# Side-chain swaps in a minibinder against a prokineticin domain

The target was a prokineticin domain-containing protein from Araneidae.

Target sequence: MKYFLVLVLCLFLVKEGTAKCCDGPEDCGPGECCTSKGKYGWCEKFSEKDEECARGVLSSGLYPNRCPCVEGFECKPTKEYYYKGLAIPTDYKCVN

Starting minibinder sequence: GDEEEFEYLIYSPDFPKNYVKLLNEVDKTGDKSKLIKEFSLSKVQRFKKKLKKMIEKNTSYNDIKYFKALHKLFEAQIKVLEQ

The predicted pose of the binder on its target:
Amino acid sequence: MKYFLVLVLCLFLVKEGTAKCCDGPEDCGPGECCTSKGKYGWCEKFSEKDEECARGVLSSGLYPNRCPCVEGFECKPTKEYYYKGLAIPTDYKCVN
Amino acid sequence: GDEEEFEYLIYSPDFPKNYVKLLNEVDKTGDKSKLIKEFSLSKVQRFKKKLKKMIEKNTSYNDIKYFKALHKLFEAQIKVLEQ
Repeated sequence: MKYFLVLVLCLFLVKEGTAKCCDGPEDCGPGECCTSKGKYGWCEKFSEKDEECARGVLSSGLYPNRCPCVEGFECKPTKEYYYKGLAIPTDYKCVN
Repeated sequence: GDEEEFEYLIYSPDFPKNYVKLLNEVDKTGDKSKLIKEFSLSKVQRFKKKLKKMIEKNTSYNDIKYFKALHKLFEAQIKVLEQ
């Protein structure tokens, strides 16, 4: 039942014109990465200027939630939040 | 498991904001209930260990800056939970 539900959700999302399901980068086209939002991955385009981007890569080789930046841009924090004077970098976006 | 949860947590876009807000709220109100529910003492100690290993192996400036800041937040949370 669990595998069937996951398969159905993947197929349903593909039918709606969303990103292709993936288990690794080889399942995605050029200019795409395999993102993970939990149990399964989605092919998404590399992040562009001012878009959110991945801070790192999971040990599985998938990217959490967002892709890395297109060539020419770096994924950098754009805001800081503070806890007792400690600056916490946040809101990572593609900048040049 | 813990490994999978840890990786998805630390890389979630909203986690650092929500975590800082939660810690500041606990400091203002003294109500640790949400914090304990999300992160037991043993869980945050395990996450802190994993994070230190990632810091030792990571060479990217942006990851290192974030990981070091997060490590300090986990230390602060342990202190709050041990009160």

All structures and binding outcomes described here were predicted by computer, not measured.

1. The first round combined E7T/K17F/Y66V, and predicted binding was weaker. In helix 1, Thr7 lay against target Leu58, whereas Glu7 had hydrogen-bonded to target Ser59. In helix 2, Phe17 kept the lysine's contact with target Tyr81 but lost those with Thr90 and Asp91. In helix 5, Val66 touched target Pro89 instead of Arg55. No single swap could be blamed, and the starting design remained the incumbent.

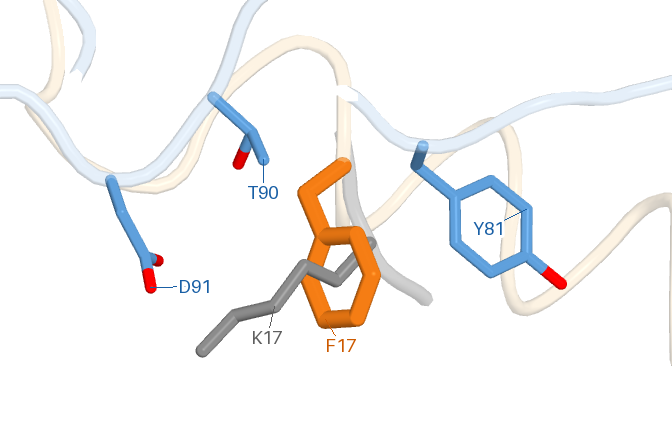
K17F beside target Tyr81, Thr90 and Asp91, with the old side chain gray, the new one orange and target residues blue. Here and below, any dashes link polar atoms that lie close in one sampled model; the text counts only contacts that most of the models share.

2. K17A alone was predicted to be harmless, and the incumbent stayed. Alanine still met target Tyr81 and Thr90 but could not form the lysine's salt bridge to target Asp91. That bridge apparently contributed little, as is common for charge pairs open to water.

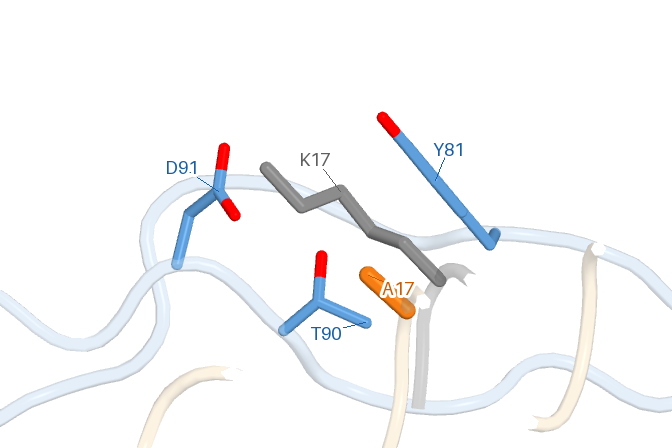
K17A with target Tyr81, Thr90 and Asp91.

3. With D27E, the design ranked about level with the incumbent and was not kept. Asp27, in helix 2, had packed against and hydrogen-bonded to target Tyr83 while pairing with target Lys84. The longer glutamate gave up Tyr83 but retained the salt bridge and lay along Lys84, which seemed an even exchange.

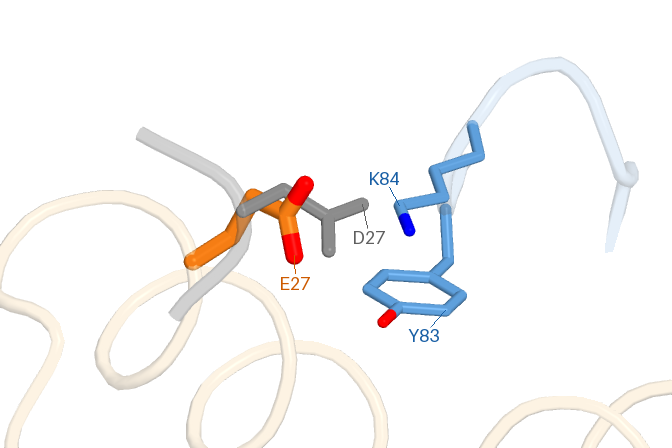
D27E with target Tyr83 and Lys84.

4. P16K/K17I was predicted to weaken binding and was discarded. In helix 2, Pro16 had only grazed target Arg55, Ile88, Pro89 and Thr90, while Lys17 had engaged target Tyr81, Thr90 and Asp91. The variant could not be placed reliably on the target, so its contacts offered no explanation. Since alanine had been tolerated at position 17, loss of the lysine alone was an unlikely cause.

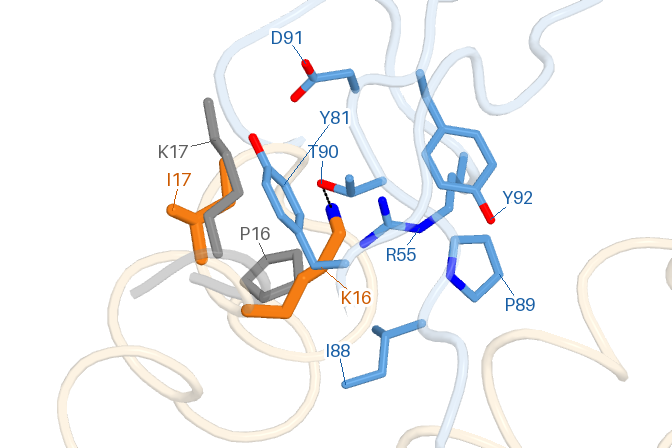
P16K/K17I among target residues including Arg55, Tyr81, Ile88, Thr90 and Asp91.

5. D63M left predicted binding essentially unchanged. Asp63, in a binder loop, had made only marginal contact with target Arg55. Methionine rested against that arginine, and binder Pro16 gained contact with target Thr90, but the added packing brought no evident benefit and the swap was not retained.

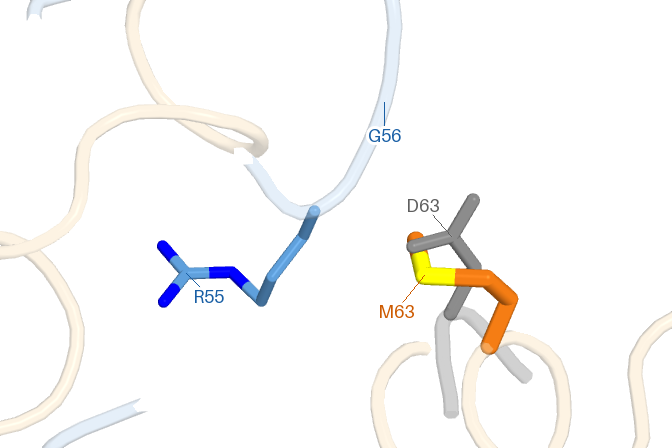
D63M near target Arg55 and Gly56.

6. L73Y was predicted to strengthen binding, and this design became the incumbent. Leu73, in helix 5, had packed against Tyr83, Leu86 and Ile88 on the target's strands. Tyrosine preserved those contacts and added hydrogen bonds to the backbone of Tyr83 and Leu86. Its ring probably suited the hydrophobic patch while its hydroxyl reached polar groups that leucine could not use. Elsewhere, binder Tyr11 gained a main-chain hydrogen bond with target Arg55, and binder Asn24 lost its bond to target Tyr82.

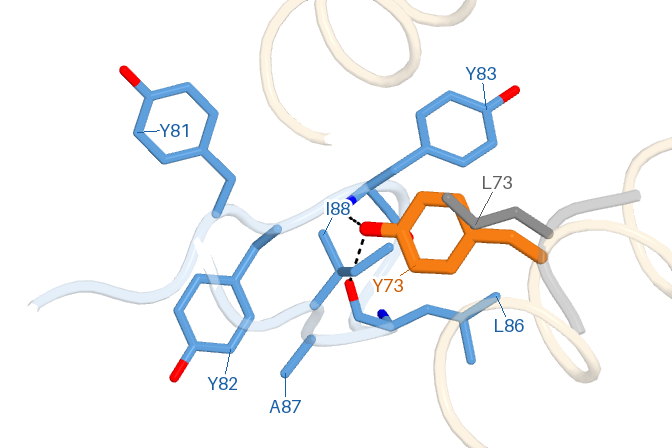
L73Y against target Tyr81 to Tyr83 and Leu86 to Ile88.

7. L23V, made on the Tyr73 design, ranked lower and was dropped. Both leucine and valine at this helix 2 position touched target Tyr83. Nearby, however, binder Pro16 parted from target Ile88 and binder Lys17 from target Tyr81. Valine is shorter and less suited to helices, so it may have altered the seating of helix 2, although the direct contact did not explain the result.

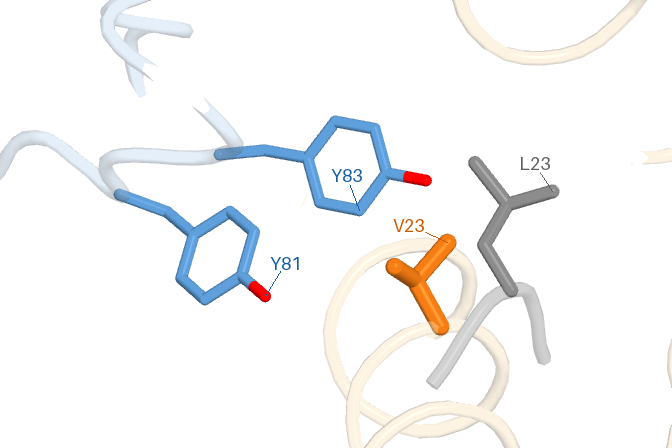
L23V with target Tyr81 and Tyr83.

8. The pair Y8R/D63N was predicted to be harmful, leaving the incumbent in place. Tyr8, in helix 1, had packed against target Pro64 and hydrogen-bonded to Asn65; arginine turned instead to target Ser36 and Gly38. Binder Asp63 formed a salt bridge with target Arg55 in this incumbent, but neutral asparagine scarcely reached it. Either change could have accounted for the decline.

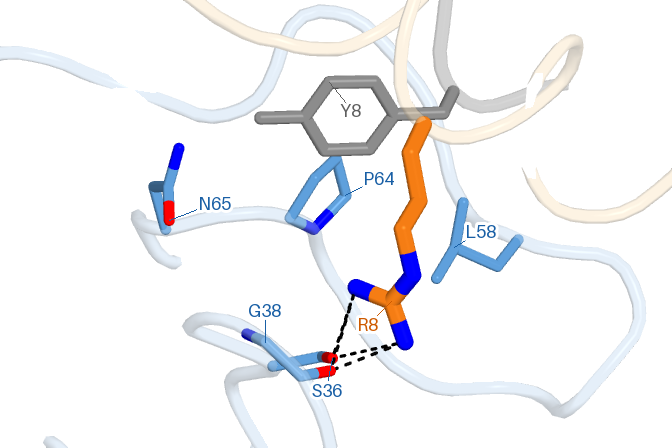
Y8R with target Ser36, Gly38, Leu58, Pro64 and Asn65.

9. When Y8R was made alone, predicted binding was weaker and the swap was rejected. Arg8 merely brushed target Gly38, replacing neither the tyrosine's packing with target Pro64 nor its hydrogen bond to Asn65. Binder Tyr11 and Ser12 also lost contacts. In this incumbent, the aromatic ring appeared to help hold helix 1 against the target's loop.

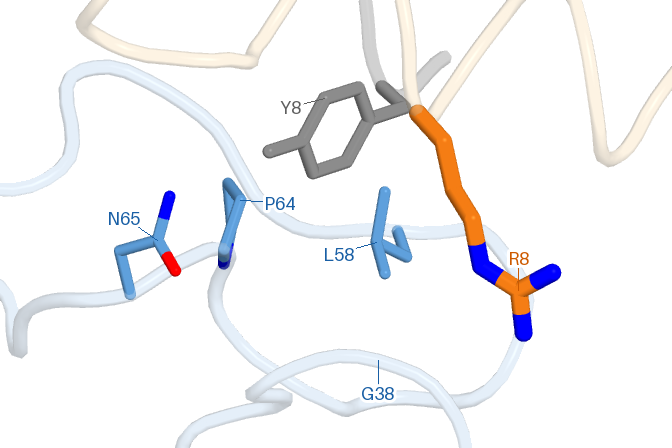
Y8R with target Gly38, Leu58, Pro64 and Asn65.

10. Y8R/D27A ranked below the incumbent and was set aside. Arg8 hydrogen-bonded to target Ser36 but again left Pro64 and Asn65. Ala27, lacking a carboxylate, lost the hydrogen bond to target Tyr83 and the salt bridge to Lys84. Renewed contacts from binder Asn24 to target Tyr82 and Tyr83 did not compensate. Because Y8R was already unfavorable alone, the cost of D27A remained uncertain.

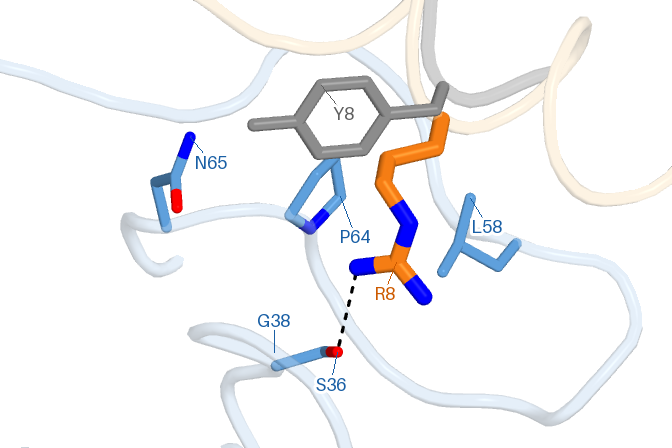
Y8R amid target Ser36, Gly38, Leu58, Pro64 and Asn65.

11. After P13M/L23F, predicted binding was much weaker, and the incumbent stood. Pro13, in the loop following helix 1, had nestled against target Cys53, Ala54 and Arg66; methionine kept Arg66 but otherwise shifted to Glu52. Phe23 retained target Tyr83 and added Lys84, while binder Tyr11 lost its main-chain bond with target Arg55. Removing a rigid proline may have loosened the loop, or the bulky phenylalanine may have displaced helix 2.

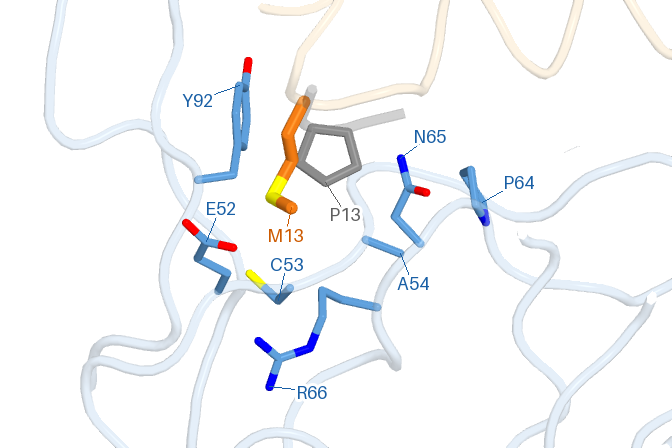
P13M among target residues including Glu52, Cys53, Ala54 and Arg66.

12. S12L/Y66M was predicted to weaken binding greatly and was not adopted. In the binder's loop, Leu12 still touched target Pro64 and bonded to Arg55 through backbone, but it could not reproduce the serine's hydrogen bond to Asn65. Met66 kept the tyrosine's packing with target Ile88 and Pro89 while losing Arg55. Aromatic rings often lie favorably against arginine, so that loss was a plausible contributor, though the swaps were not tested separately.

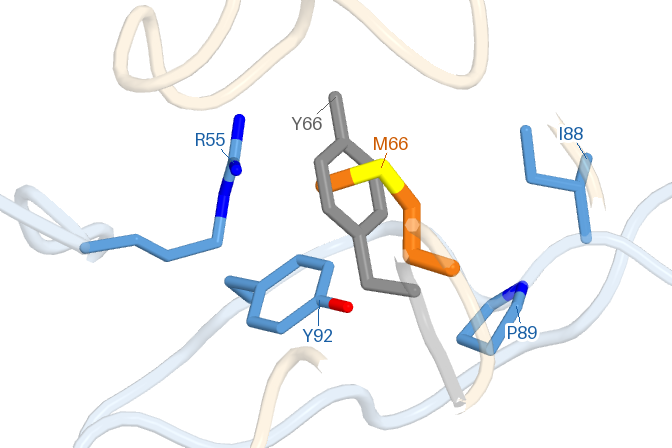
Y66M with target Arg55, Ile88, Pro89 and Tyr92.

13. D63N by itself was predicted to be harmful and was discarded. Asparagine is close to aspartate in size but uncharged, and the salt bridge to target Arg55 disappeared, along with contacts from binder Glu7 and Tyr11. The charge therefore seemed to matter in this incumbent. That reading also fitted the harmless D63M of round 5, made when Asp63 had no such bridge to lose.

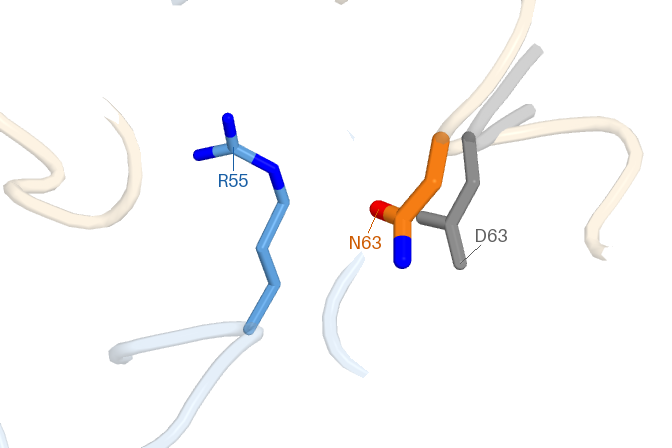
D63N beside target Arg55.

14. The triple swap E4D/V20S/F67L ranked higher and gave a new incumbent. Val20, in helix 2, had rested against target Tyr81, whereas serine hydrogen-bonded to the backbone of target Tyr82. Position 4 in helix 1 had no consistent target contact before or after, and Leu67 in helix 5 lost the phenylalanine's faint touch on target Arg55. The serine's bond was the most direct explanation, but its effect was not isolated. Binder Tyr8 also moved from target Pro64 to Lys37.

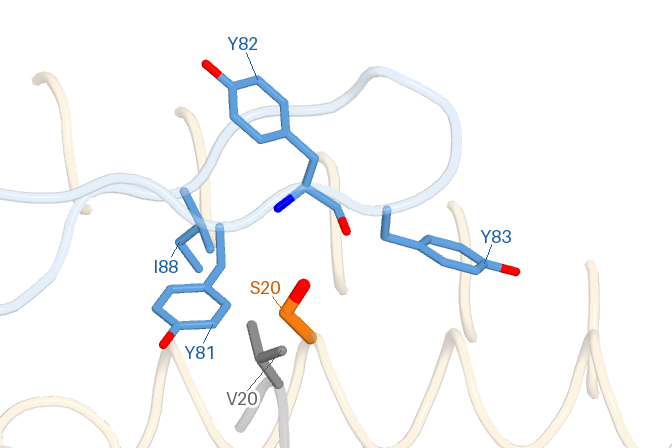
V20S with target Tyr81, Tyr82, Tyr83 and Ile88.

15. With I10F/N62D, predicted binding was weaker, so neither swap was carried forward. Position 10, in helix 1, kept its backbone hydrogen bond to target Arg55 with either side chain. The binder's loop residue Asn62 had hydrogen-bonded to the backbone of target Val57, but aspartate found no lasting partner. An amide can donate a hydrogen bond where a carboxylate cannot, which made N62D the likelier cause without excluding I10F.

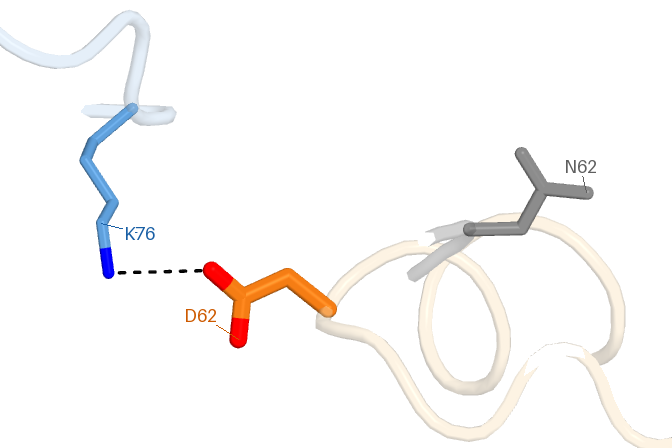
N62D with target Lys76, the old binder superimposed on the new pose.

16. D27A/L70P ranked far lower, and the incumbent was retained. Asp27 had engaged target Tyr83 and Lys84, and Leu70 had packed against target Ile88. No trustworthy arrangement of the new complex emerged, so any explanation rested on chemistry. Proline lacks a backbone amide hydrogen and may have disrupted helix 5, adding to any cost of removing the carboxylate at position 27.

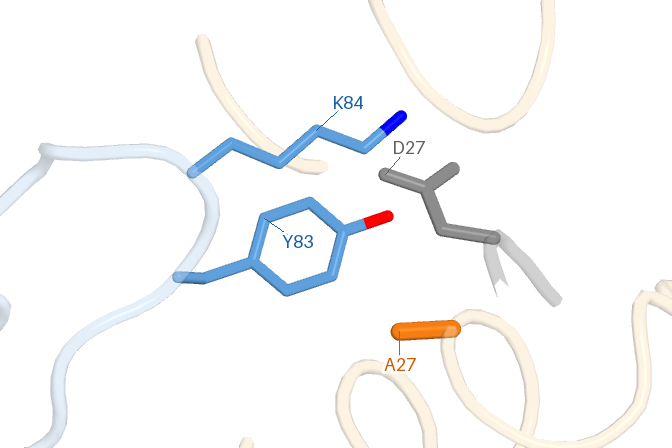
D27A with target Tyr83 and Lys84.

17. Y8R/V80I was predicted to be helpful, and both swaps entered the incumbent. Tyr8 had packed against target Lys37 and bonded to its backbone, whereas Arg8 made no persistent target contact. Ile80, in helix 5, only skimmed target Tyr83, as valine had. Binder Asn62 gained packing with target Gly56, but the contacts did not clearly explain the improvement. Tyr8 had already left target Pro64, which may have made it less costly to replace than in rounds 8 to 10.

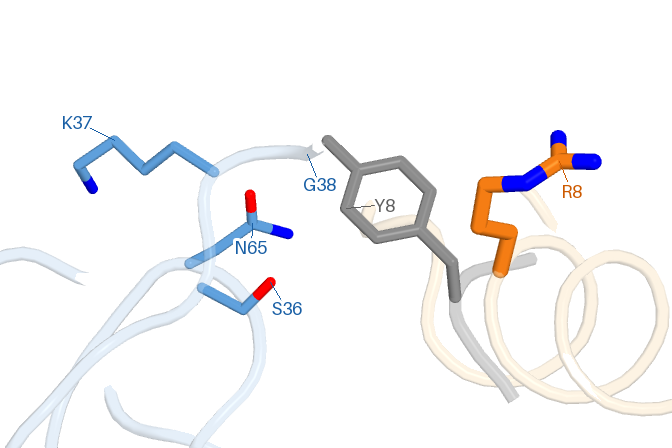
Y8R with target Ser36, Lys37, Gly38 and Asn65.

18. E7S/P13I/K65H made predicted binding much weaker and was rejected. Glu7 had packed against target Leu58 and Ser59 and hydrogen-bonded to the latter's side chain and backbone; the short serine hardly reached Leu58. Ile13 touched target Glu52 in place of the proline's contact with Asn65. Binder position 65, in helix 5, had no stable target contact with either residue. The swaps at positions 7 and 13 were thus the more plausible causes, but they could not be separated.

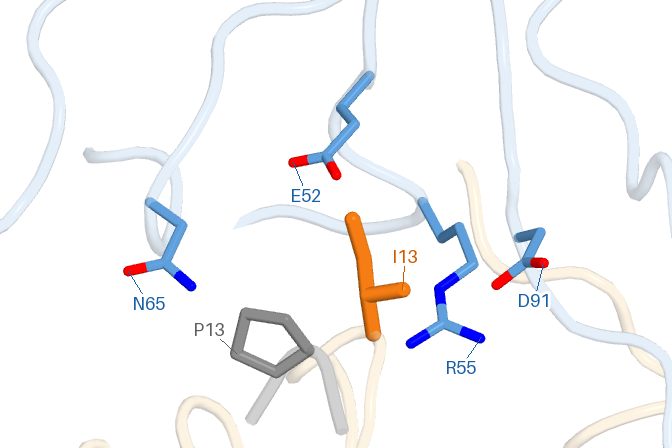
P13I with target Glu52, Arg55, Asn65 and Asp91.

The best design overall came from round 17 and carried E4D/Y8R/V20S/F67L/L73Y/V80I. It ranked far above the starting design, and its interface was predicted with confidence.

Final sequence: GDEDEFERLIYSPDFPKNYSKLLNEVDKTGDKSKLIKEFSLSKVQRFKKKLKKMIEKNTSYNDIKYLKALHKYFEAQIKILEQ

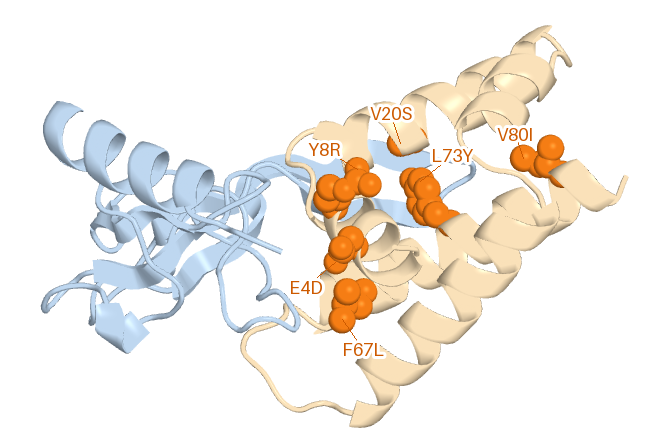
The final complex, with the target pale blue, the binder pale orange and side chains that differ from the start as orange spheres.

Taken together, the predictions favored a binder that both covered the hydrophobic side chains of the target's strands and hydrogen-bonded to their backbone. Tyrosine at binder position 73 did both around target Tyr83, Leu86 and Ile88, and it was the only gain traced to a single swap. Binder Leu23, Ala69, Leu70 and Ala76 supplied nonpolar packing around it. The binder's polar Ser20 and Asn24 reached the backbone of target Tyr82, and either acidic residue at position 27 paired with target Lys84. Binder position 17 did not need its charge in the starting design.

Along the target's loops, the predictions favored close engagement of Arg55, with backbone hydrogen bonds from binder positions 10, 12 and 63 and packing from binder Tyr11, Pro16 and Tyr66. Aspartate was preferred to asparagine at position 63 where it formed a salt bridge, although in the final complex it bonded to target Tyr92 instead. A long polar side chain, binder Glu7, reached target Ser59, while binder Tyr61 and Asn62 lay along target Ala54 to Val57.

The predictions argued against shortening binder Leu23 to valine. Less certainly, because the swaps came in combinations, they also disfavored replacing binder Pro13 or Pro16, shortening Glu7, making Ser12 hydrophobic, removing the ring of Tyr66, making Asn62 acidic or placing proline within helix 5. Arginine at binder position 8 was unfavorable in one incumbent yet present in the best design, so a swap had to be judged together with the sequence around it.